# Nanobody interface changes against an IrrE N-terminal-like domain

The target was an IrrE N-terminal-like domain-containing protein from an Anaerolineales bacterium.

Target sequence: MPETHSALALAAEDTWEAGELAMLDEIVTAVVGALDRQGLNGRELLDGYQFRRQPGEYLVDRPGDIALVNHATQEITLADAAFKRLRGFYIIHELGHVVDWRTGRQLSATFHARIGSDLENQATADGFWLNLHARDDLEEATADAFALWIMAAYAPGYRPVFAYTPLTADYEGLKAALAASLAALPRP

Starting nanobody, numbered sequentially: QVQLQESGGGLVMTGGSLRLSCAVSGRTFDDFIMAWFRQAPGKEREFVSGMIVFSDAKYSADSVKDRFTISRDKTKNTVYLQMNSLKPEDTAVYYCAAVDENKLVRFDDPEDYDYWGQGTQVTVSS

Backbone model:
Amino acid sequence: MPETHSALALAAEDTWEAGELAMLDEIVTAVVGALDRQGLNGRELLDGYQFRRQPGEYLVDRPGDIALVNHATQEITLADAAFKRLRGFYIIHELGHVVDWRTGRQLSATFHARIGSDLENQATADGFWLNLHARDDLEEATADAFALWIMAAYAPGYRPVFAYTPLTADYEGLKAALAASLAALPRP
Amino acid sequence: QVQLQESGGGLVMTGGSLRLSCAVSGRTFDDFIMAWFRQAPGKEREFVSGMIVFSDAKYSADSVKDRFTISRDKTKNTVYLQMNSLKPEDTAVYYCAAVDENKLVRFDDPEDYDYWGQGTQVTVSS
Repeated sequence: MPETHSALALAAEDTWEAGELAMLDEIVTAVVGALDRQGLNGRELLDGYQFRRQPGEYLVDRPGDIALVNHATQEITLADAAFKRLRGFYIIHELGHVVDWRTGRQLSATFHARIGSDLENQATADGFWLNLHARDDLEEATADAFALWIMAAYAPGYRPVFAYTPLTADYEGLKAALAASLAALPRP
Repeated sequence: QVQLQESGGGLVMTGGSLRLSCAVSGRTFDDFIMAWFRQAPGKEREFVSGMIVFSDAKYSADSVKDRFTISRDKTKNTVYLQMNSLKPEDTAVYYCAAVDENKLVRFDDPEDYDYWGQGTQVTVSS
């Protein structure tokens, strides 16, 4: 018996704009669909997590952050800028952390094994990742790659500018490596 | 309505430094991807350095990445290009460019940028 509801709940006590709800629905639908096409159960991977809304451009308790996942509480907290910036890229980035966590970090481990030499390449260290720590933080690099992979389906004409710098394998190669890493994950 | 104004160009000796500025008006500065391009006589316009203003994420062309640094000051709606260890081959007109971060953009493609300044000359002498 099929159910037709979002895989992620919204905190009922928070205030949500209609456009924000529409964007989250589209993103979650795209993420679940992409994971299902890889033979993973996207709904099950996201189950238990809840979106939270924090008014303001940035998260108050995390200076400079606009989105954050807390795996202990299973809450994904979103500031105003998460909905405005890069067509929801940062929201999808946090969902990448959820998927990685729910695979027991196997996604990030597998992804690193596929691109580890590129991460250490001087040509990629300064200009590829969202922030300076992506080279030194496999989980952040994996979440960025996850978001890039989803964006190719979710917003097919949009190329994230900050991820331009060619790796040894170009931008398409990065997305292919992420997809291959997902495909290599154990199935239940 | 969006206007970009470059300044800070000039004549400098090899090995010297310059800082270019690009002031932005007419729209919210934080919404832009900003870039510097340059064009030497007889050559095509080439990408130098770019950034996402909101996140401070940055890219620079390989030929300049160890010498040039892009930065911004959100309170002044201004992007900068700090140019160190200048060489004669850096001689060019430098252009500031902008595009909304939510549009289809590649940092190094001048055709993806919607707004351009008038340019500022940088001349590096031996």

All structures and changes in binding came from computation, not experiment.

## 1. A57→V/N102→A/R106→P

This mutant was predicted to bind more weakly than the starting nanobody, which remained the incumbent. No reliable pose emerged. A57 (CDR2) and R106 (CDR3) had only grazed the target, whereas N102 (CDR3) had hydrogen-bonded to the backbone of target K84, L86 and R87. Alanine lacks the amide for such bonds, a plausible cost, though no swap was isolated.

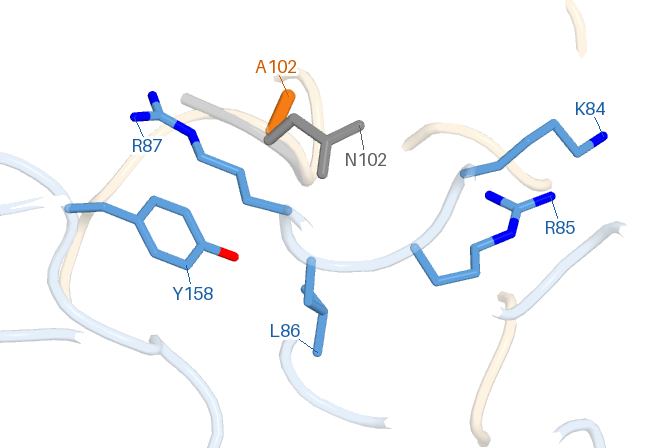
N102→A overlaid on the earlier pose near target K84–R87, with the old side chain gray, the new one orange and target residues blue. In every panel, a dashed line is a polar contact in that particular model; the discussion ignores those that don't recur across predictions.

## 2. K58→S/Y59→G

Predicted binding was improved, and this CDR2 mutant became the incumbent. Serine, like the lysine before it, only brushed target D126 and G127. Glycine gave up the tyrosine's packing against target V161 and A163, while binder D31 gained a salt bridge to target K84. Smaller residues may have let the nanobody settle differently.

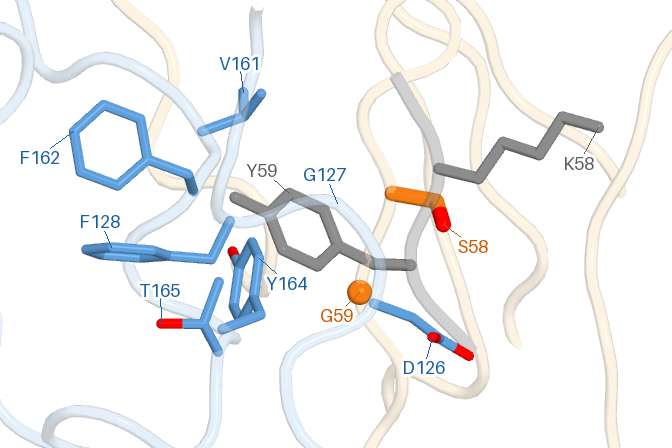
Y59→G and K58→S near target D126, G127, V161 and F162.

## 3. S55→Y/G59→F

These CDR2 swaps were predicted to destabilize the complex greatly and left the pose uncertain. S55 had lain just within reach of target Y90 and L130, and G59 had made no consistent contact. The added rings may have crowded the interface, although the starting design had accommodated tyrosine at 59.

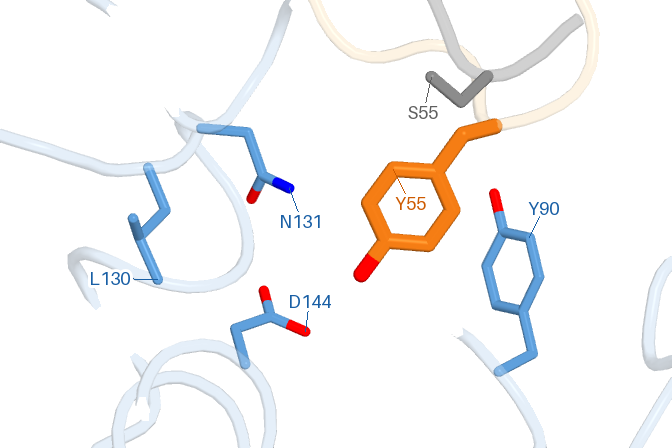
S55→Y near target Y90, L130, N131 and D144.

## 4. N102→D/D108→V

This CDR3 mutant was a much poorer predicted binder, without a dependable pose. Unlike asparagine, aspartate cannot donate side-chain hydrogen bonds, so it may have suited the backbone of target K84, L86 and R87 poorly. Valine also replaced an acid that had rested against target Y164, so the cause remained unresolved.

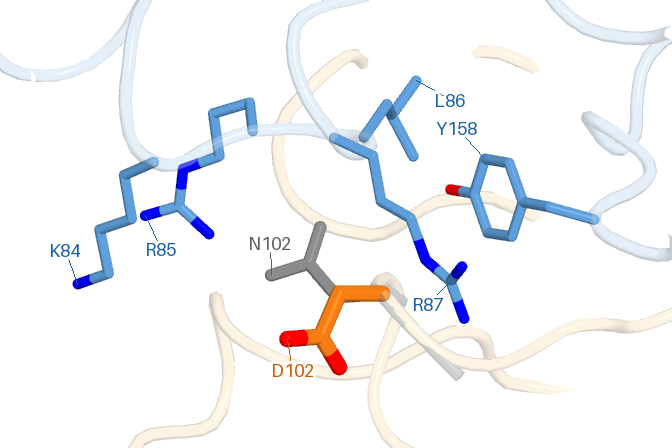
N102→D overlaid on the earlier pose beside target K84–R87.

## 5. G59→Y/F107→I

Predicted binding was sharply reduced, and the nanobody could not be placed reliably. F107 (CDR3) had lain against target V161 and Y164, a surface that branched isoleucine might cover less well than a flat ring. Restoring tyrosine at the contact-free position 59 may also have contributed.

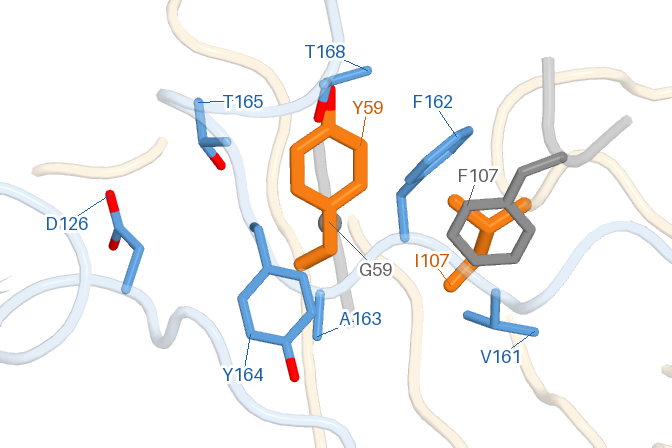
F107→I and G59→Y near target V161–T165.

## 6. V105→P

This single CDR3 swap was predicted to stabilize the complex and was carried forward. Valine had merely skimmed target R159, whereas proline formed a backbone-to-backbone hydrogen bond with it. The pose shifted, bringing binder L104 against target L86, R87 and M151. The D31 salt bridge to target K84, I52 packing with target L86 and the E101 backbone bond to target Y158 were lost. Proline restricts backbone rotation and may have held the loop in a favorable shape.

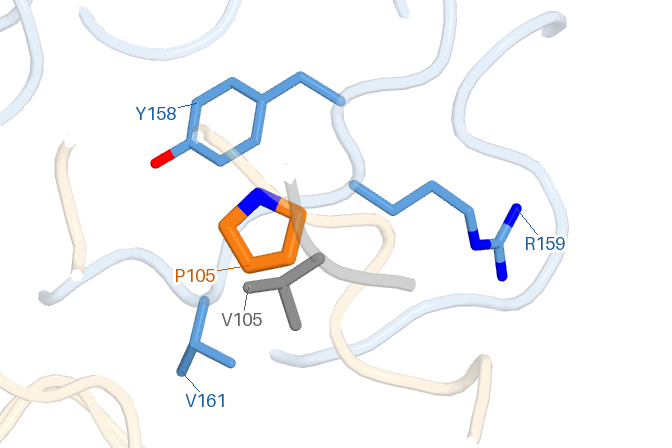
V105→P beside target Y158, R159 and V161.

## 7. D30→Q/D108→E

The mutant was predicted to bind more weakly than the incumbent. Position 30 (CDR1) kept its backbone hydrogen bond to target R85, but glutamate lost the salt bridge that D108 now made with target R159. The pose moved, and binder P105 and F107 lost their backbone bonds to that arginine. Since the charge at 108 was preserved, side-chain length may have mattered.

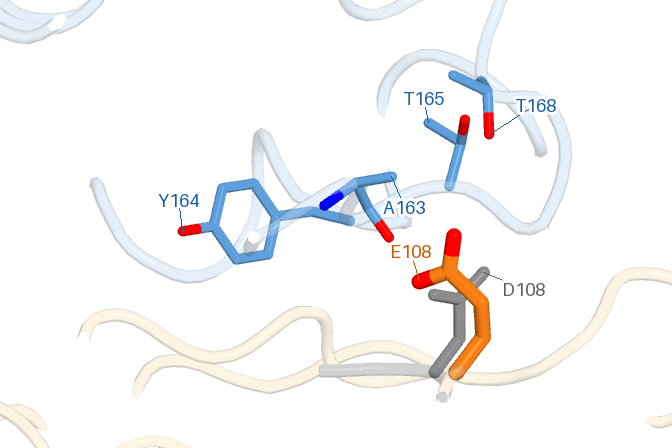
D108→E near target A163, Y164, T165 and T168, with the old binder overlaid on the new pose.

## 8. D31→Y/F54→Y/L104→D

Predicted binding fell steeply, and no trustworthy pose remained. D31 (CDR1) had formed a salt bridge with target R85, and F54 (CDR2) had nestled among target E57, Y58, I66, A81 and R85. L104 had contacted target L86, R87, M151 and Y158. Losing an ion pair, adding a hydroxyl to an enclosed ring or putting charge on a largely nonpolar patch could each have been costly.

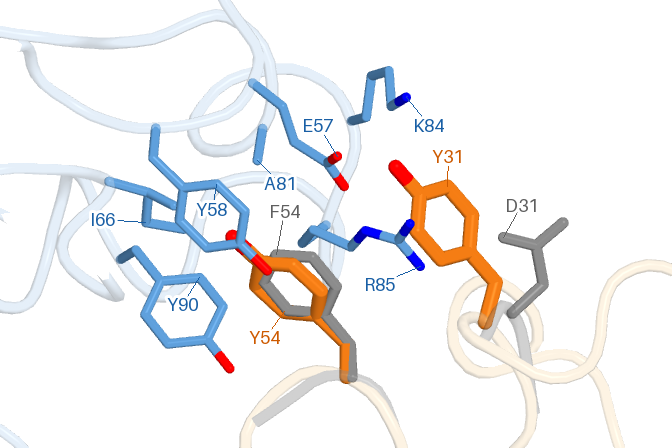
F54→Y and D31→Y overlaid on the earlier pose near target E57, Y58, I66, A81 and R85.

## 9. A57→G

This mutant was a poorer predicted binder. Alanine had by now come to rest against target F162, whereas glycine only grazed target F128 in a shifted pose. Even a methyl group apparently helped seat CDR2, although glycine's flexibility could also explain the loss.

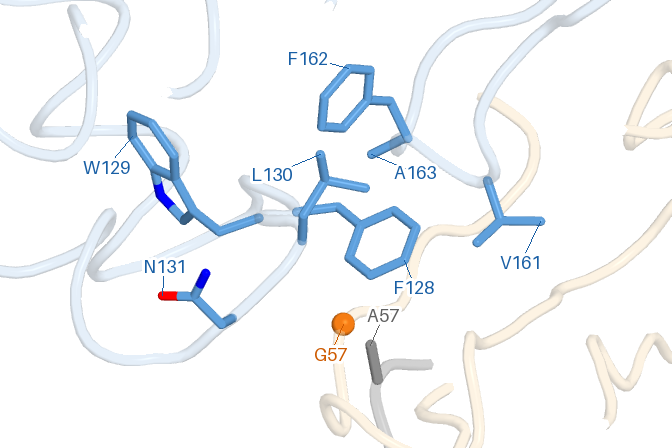
A57→G near target F128, V161 and F162.

## 10. G50→P

The swap was predicted to destabilize the complex severely, and the pose became uncertain. G50 (CDR2) had made only marginal contact with target V161. Proline removes a backbone hydrogen-bond donor and may have distorted the strand leading into the loop.

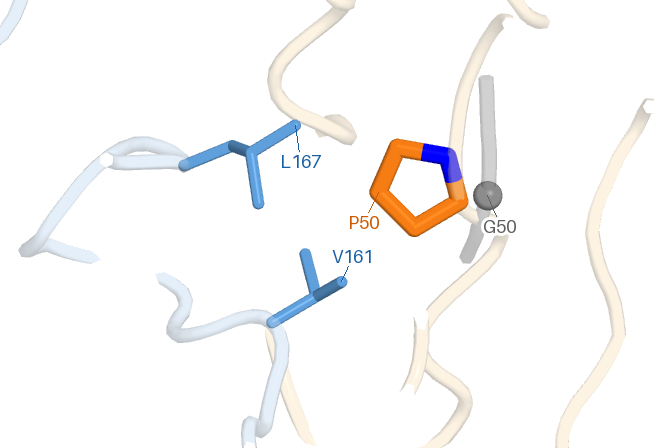
G50→P overlaid on the earlier pose near target V161 and L167.

## 11. A57→D/R106→S

This mutant was predicted to bind more tightly and became the incumbent. Aspartate retained the contact with target F162. Serine stayed against target R159 but no longer reached G157, and binder F107 gained packing with target T168. Removing a positive charge beside R159 may have eased repulsion, but neither swap was tested alone.

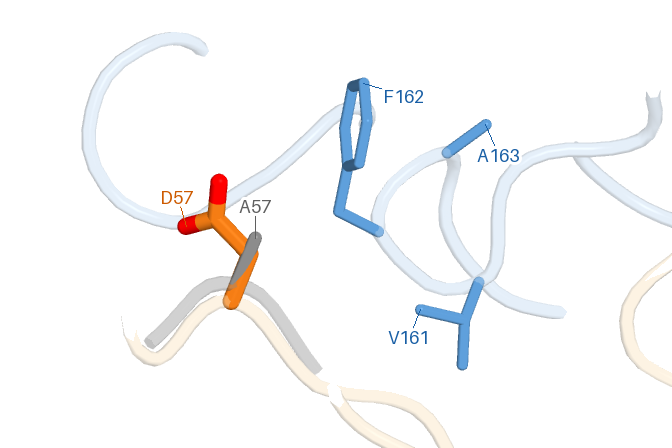
A57→D beside target V161, F162 and A163.

## 12. M51→T

Predicted binding was greatly reduced, with no well-defined pose. M51 (CDR2) had scarcely reached target V161, so its contacts did not explain the result. The methionine may instead have supported the nanobody's own fold.

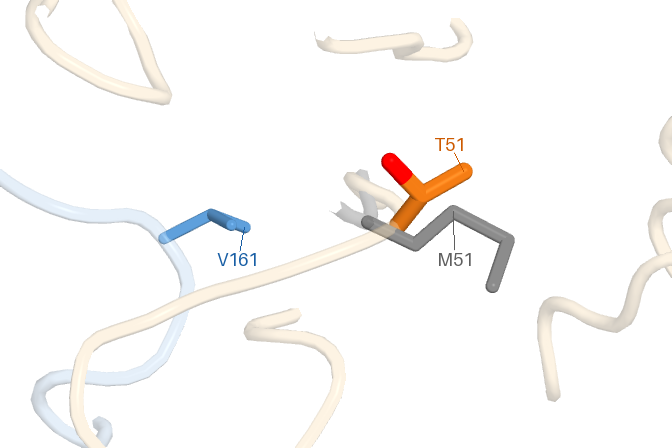
M51→T overlaid on the earlier pose near target V161.

## 13. S58→F/L104→K

The mutant was predicted to bind far more weakly and gave no reliable pose. L104 had fitted against target L86, R87, M151, A155 and Y158, where lysine would bring positive charge to nonpolar groups and an arginine. Phenylalanine also added bulk where S58 had only brushed target V161 and F162.

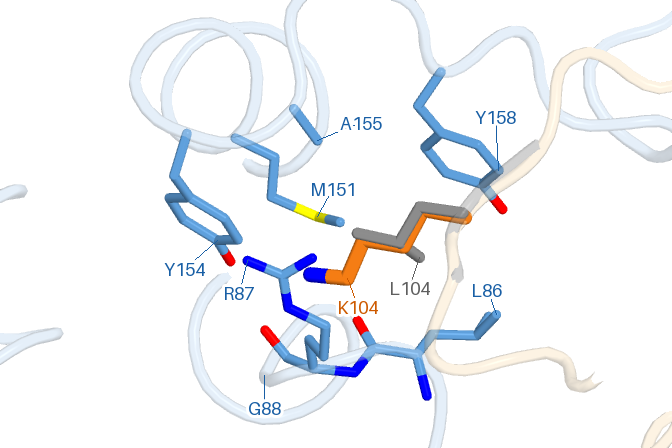
L104→K overlaid on the earlier pose among target L86, R87, M151, A155 and Y158.

## 14. M34→V/I52→L/F107→H

This mutant was a better predicted binder and replaced the incumbent. Position 34 (CDR1) made no consistent target contact before or after. Leucine at 52 (CDR2) kept target V161 and F162 and added L86, while binder E101 lost its packing with target R85.

Histidine preserved the backbone bond to target R159 and the packing with P160 and V161, trading packing with R159 and T168 for Y171. It also hydrogen-bonded to the backbone of target R159 and P160. A polar ring plausibly suited this exposed backbone, though the gain belonged to the swaps jointly.

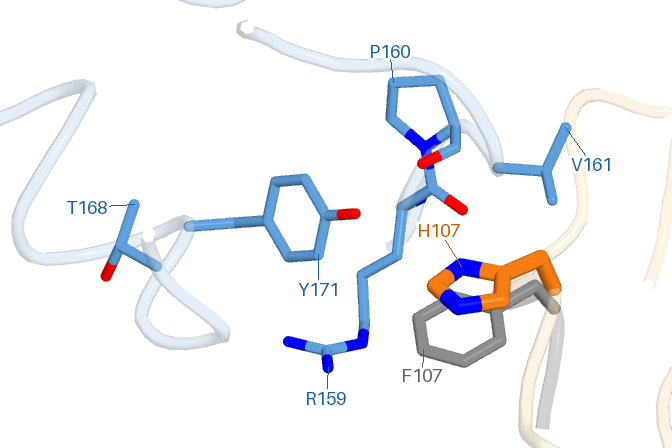
F107→H beside target R159, P160, V161, T168 and Y171.

## 15. D30→S/G50→R

Predicted binding was much reduced. Serine kept the backbone bond to target R85, and arginine lay against target V161 and hydrogen-bonded to its backbone. Binder I33 and E101 also gained contacts. However, L52 lost target F162, P105 lost its packing with target Y158, and S106 lost a hydrogen bond to target R159. The bulky arginine may have displaced more valuable interactions than it supplied.

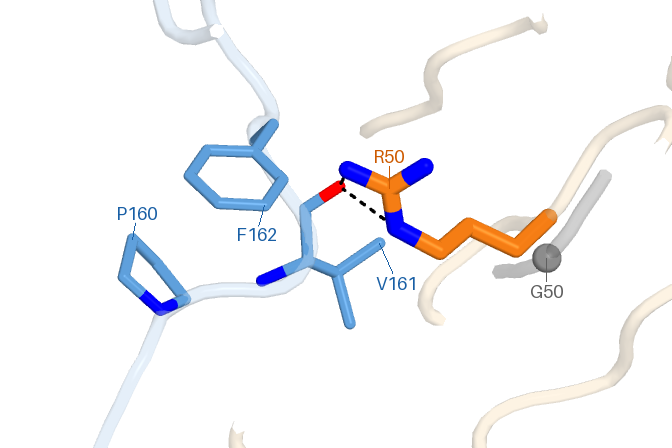
G50→R beside target P160, V161 and F162.

## 16. F54→A/E101→L/H107→F

These swaps were predicted to destabilize the complex greatly, leaving no credible pose. They removed the ring seated among target Y58, I66 and A81, the E101 (CDR3) salt bridge to target R85, and histidine's capacity for side-chain hydrogen bonds. Earlier incumbents had tolerated F107, so the other swaps were the likelier causes.

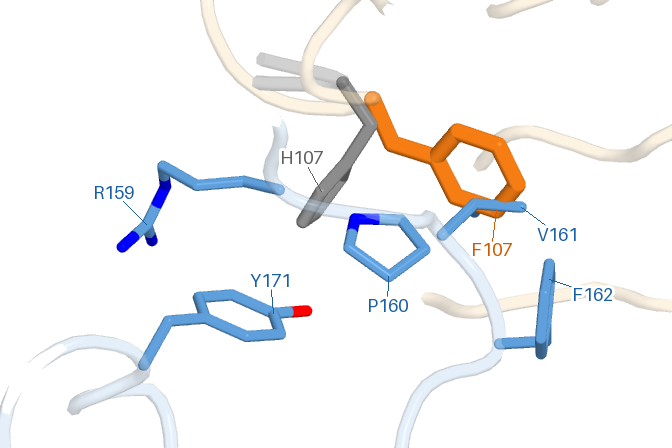
H107→F overlaid on the earlier pose near target R159–F162 and Y171.

## 17. S58→T/E101→D

The mutant was a poorer predicted binder than the incumbent. Threonine remained peripheral, grazing target V161–A163. Aspartate kept the salt bridge to target R85 and added a hydrogen bond to the L86 backbone. The backbone bond to R85 passed from binder D30 to D31, L52 lost target V161, and F54 exchanged target E57 for Y90. These mixed changes did not clearly explain the decline.

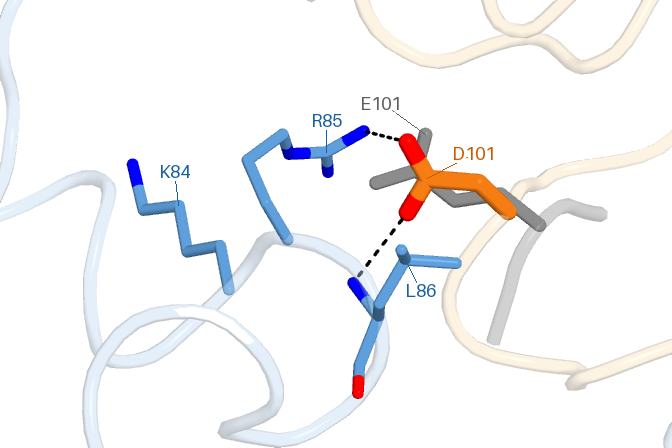
E101→D beside target K84, R85 and L86.

## Final design and target preferences

Mutant 14 was the best design, carrying M34→V/I52→L/A57→D/K58→S/Y59→G/V105→P/R106→S/F107→H. It was predicted to bind far more tightly than the starting nanobody, with a confidently modelled interface.

Final sequence: QVQLQESGGGLVMTGGSLRLSCAVSGRTFDDFIVAWFRQAPGKEREFVSGMLVFSDDSGSADSVKDRFTISRDKTKNTVYLQMNSLKPEDTAVYYCAAVDENKLPSHDDPEDYDYWGQGTQVTVSS

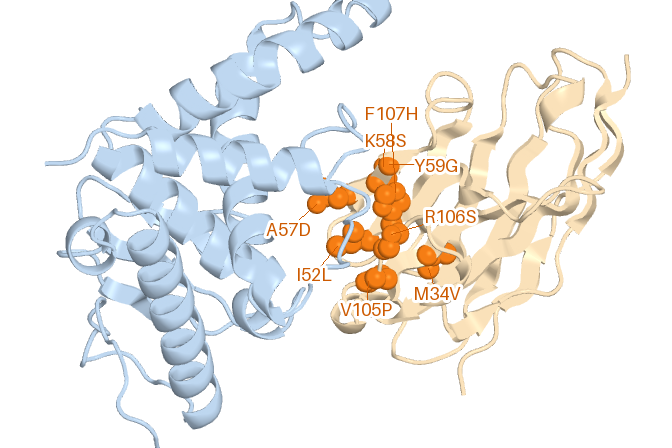
The final complex, with the target pale blue, the binder pale orange and side chains that differ from the start as orange spheres.

The predictions favored a binder that gripped two target loops. At target K84–R87, this meant acids at binder 31 and 101 for R85 and an asparagine at 102 for the backbone. Along target Y158–F162, it meant proline at 105, a small polar residue at 106, a hydrogen-bonding ring at 107 and aspartate at 108 to pair with R159. Nonpolar packing came from binder F54 near target Y58, I66 and A81, from L104 near target L86 and M151, and from L52 near target V161 and F162.

The predictions disfavored replacing binder G50 or M51 and removing the side chain at 57. Bulky rings at 55, 58 or 59 and charge at 104 also accompanied large predicted losses, but only in combination with other swaps, so those preferences were less certain.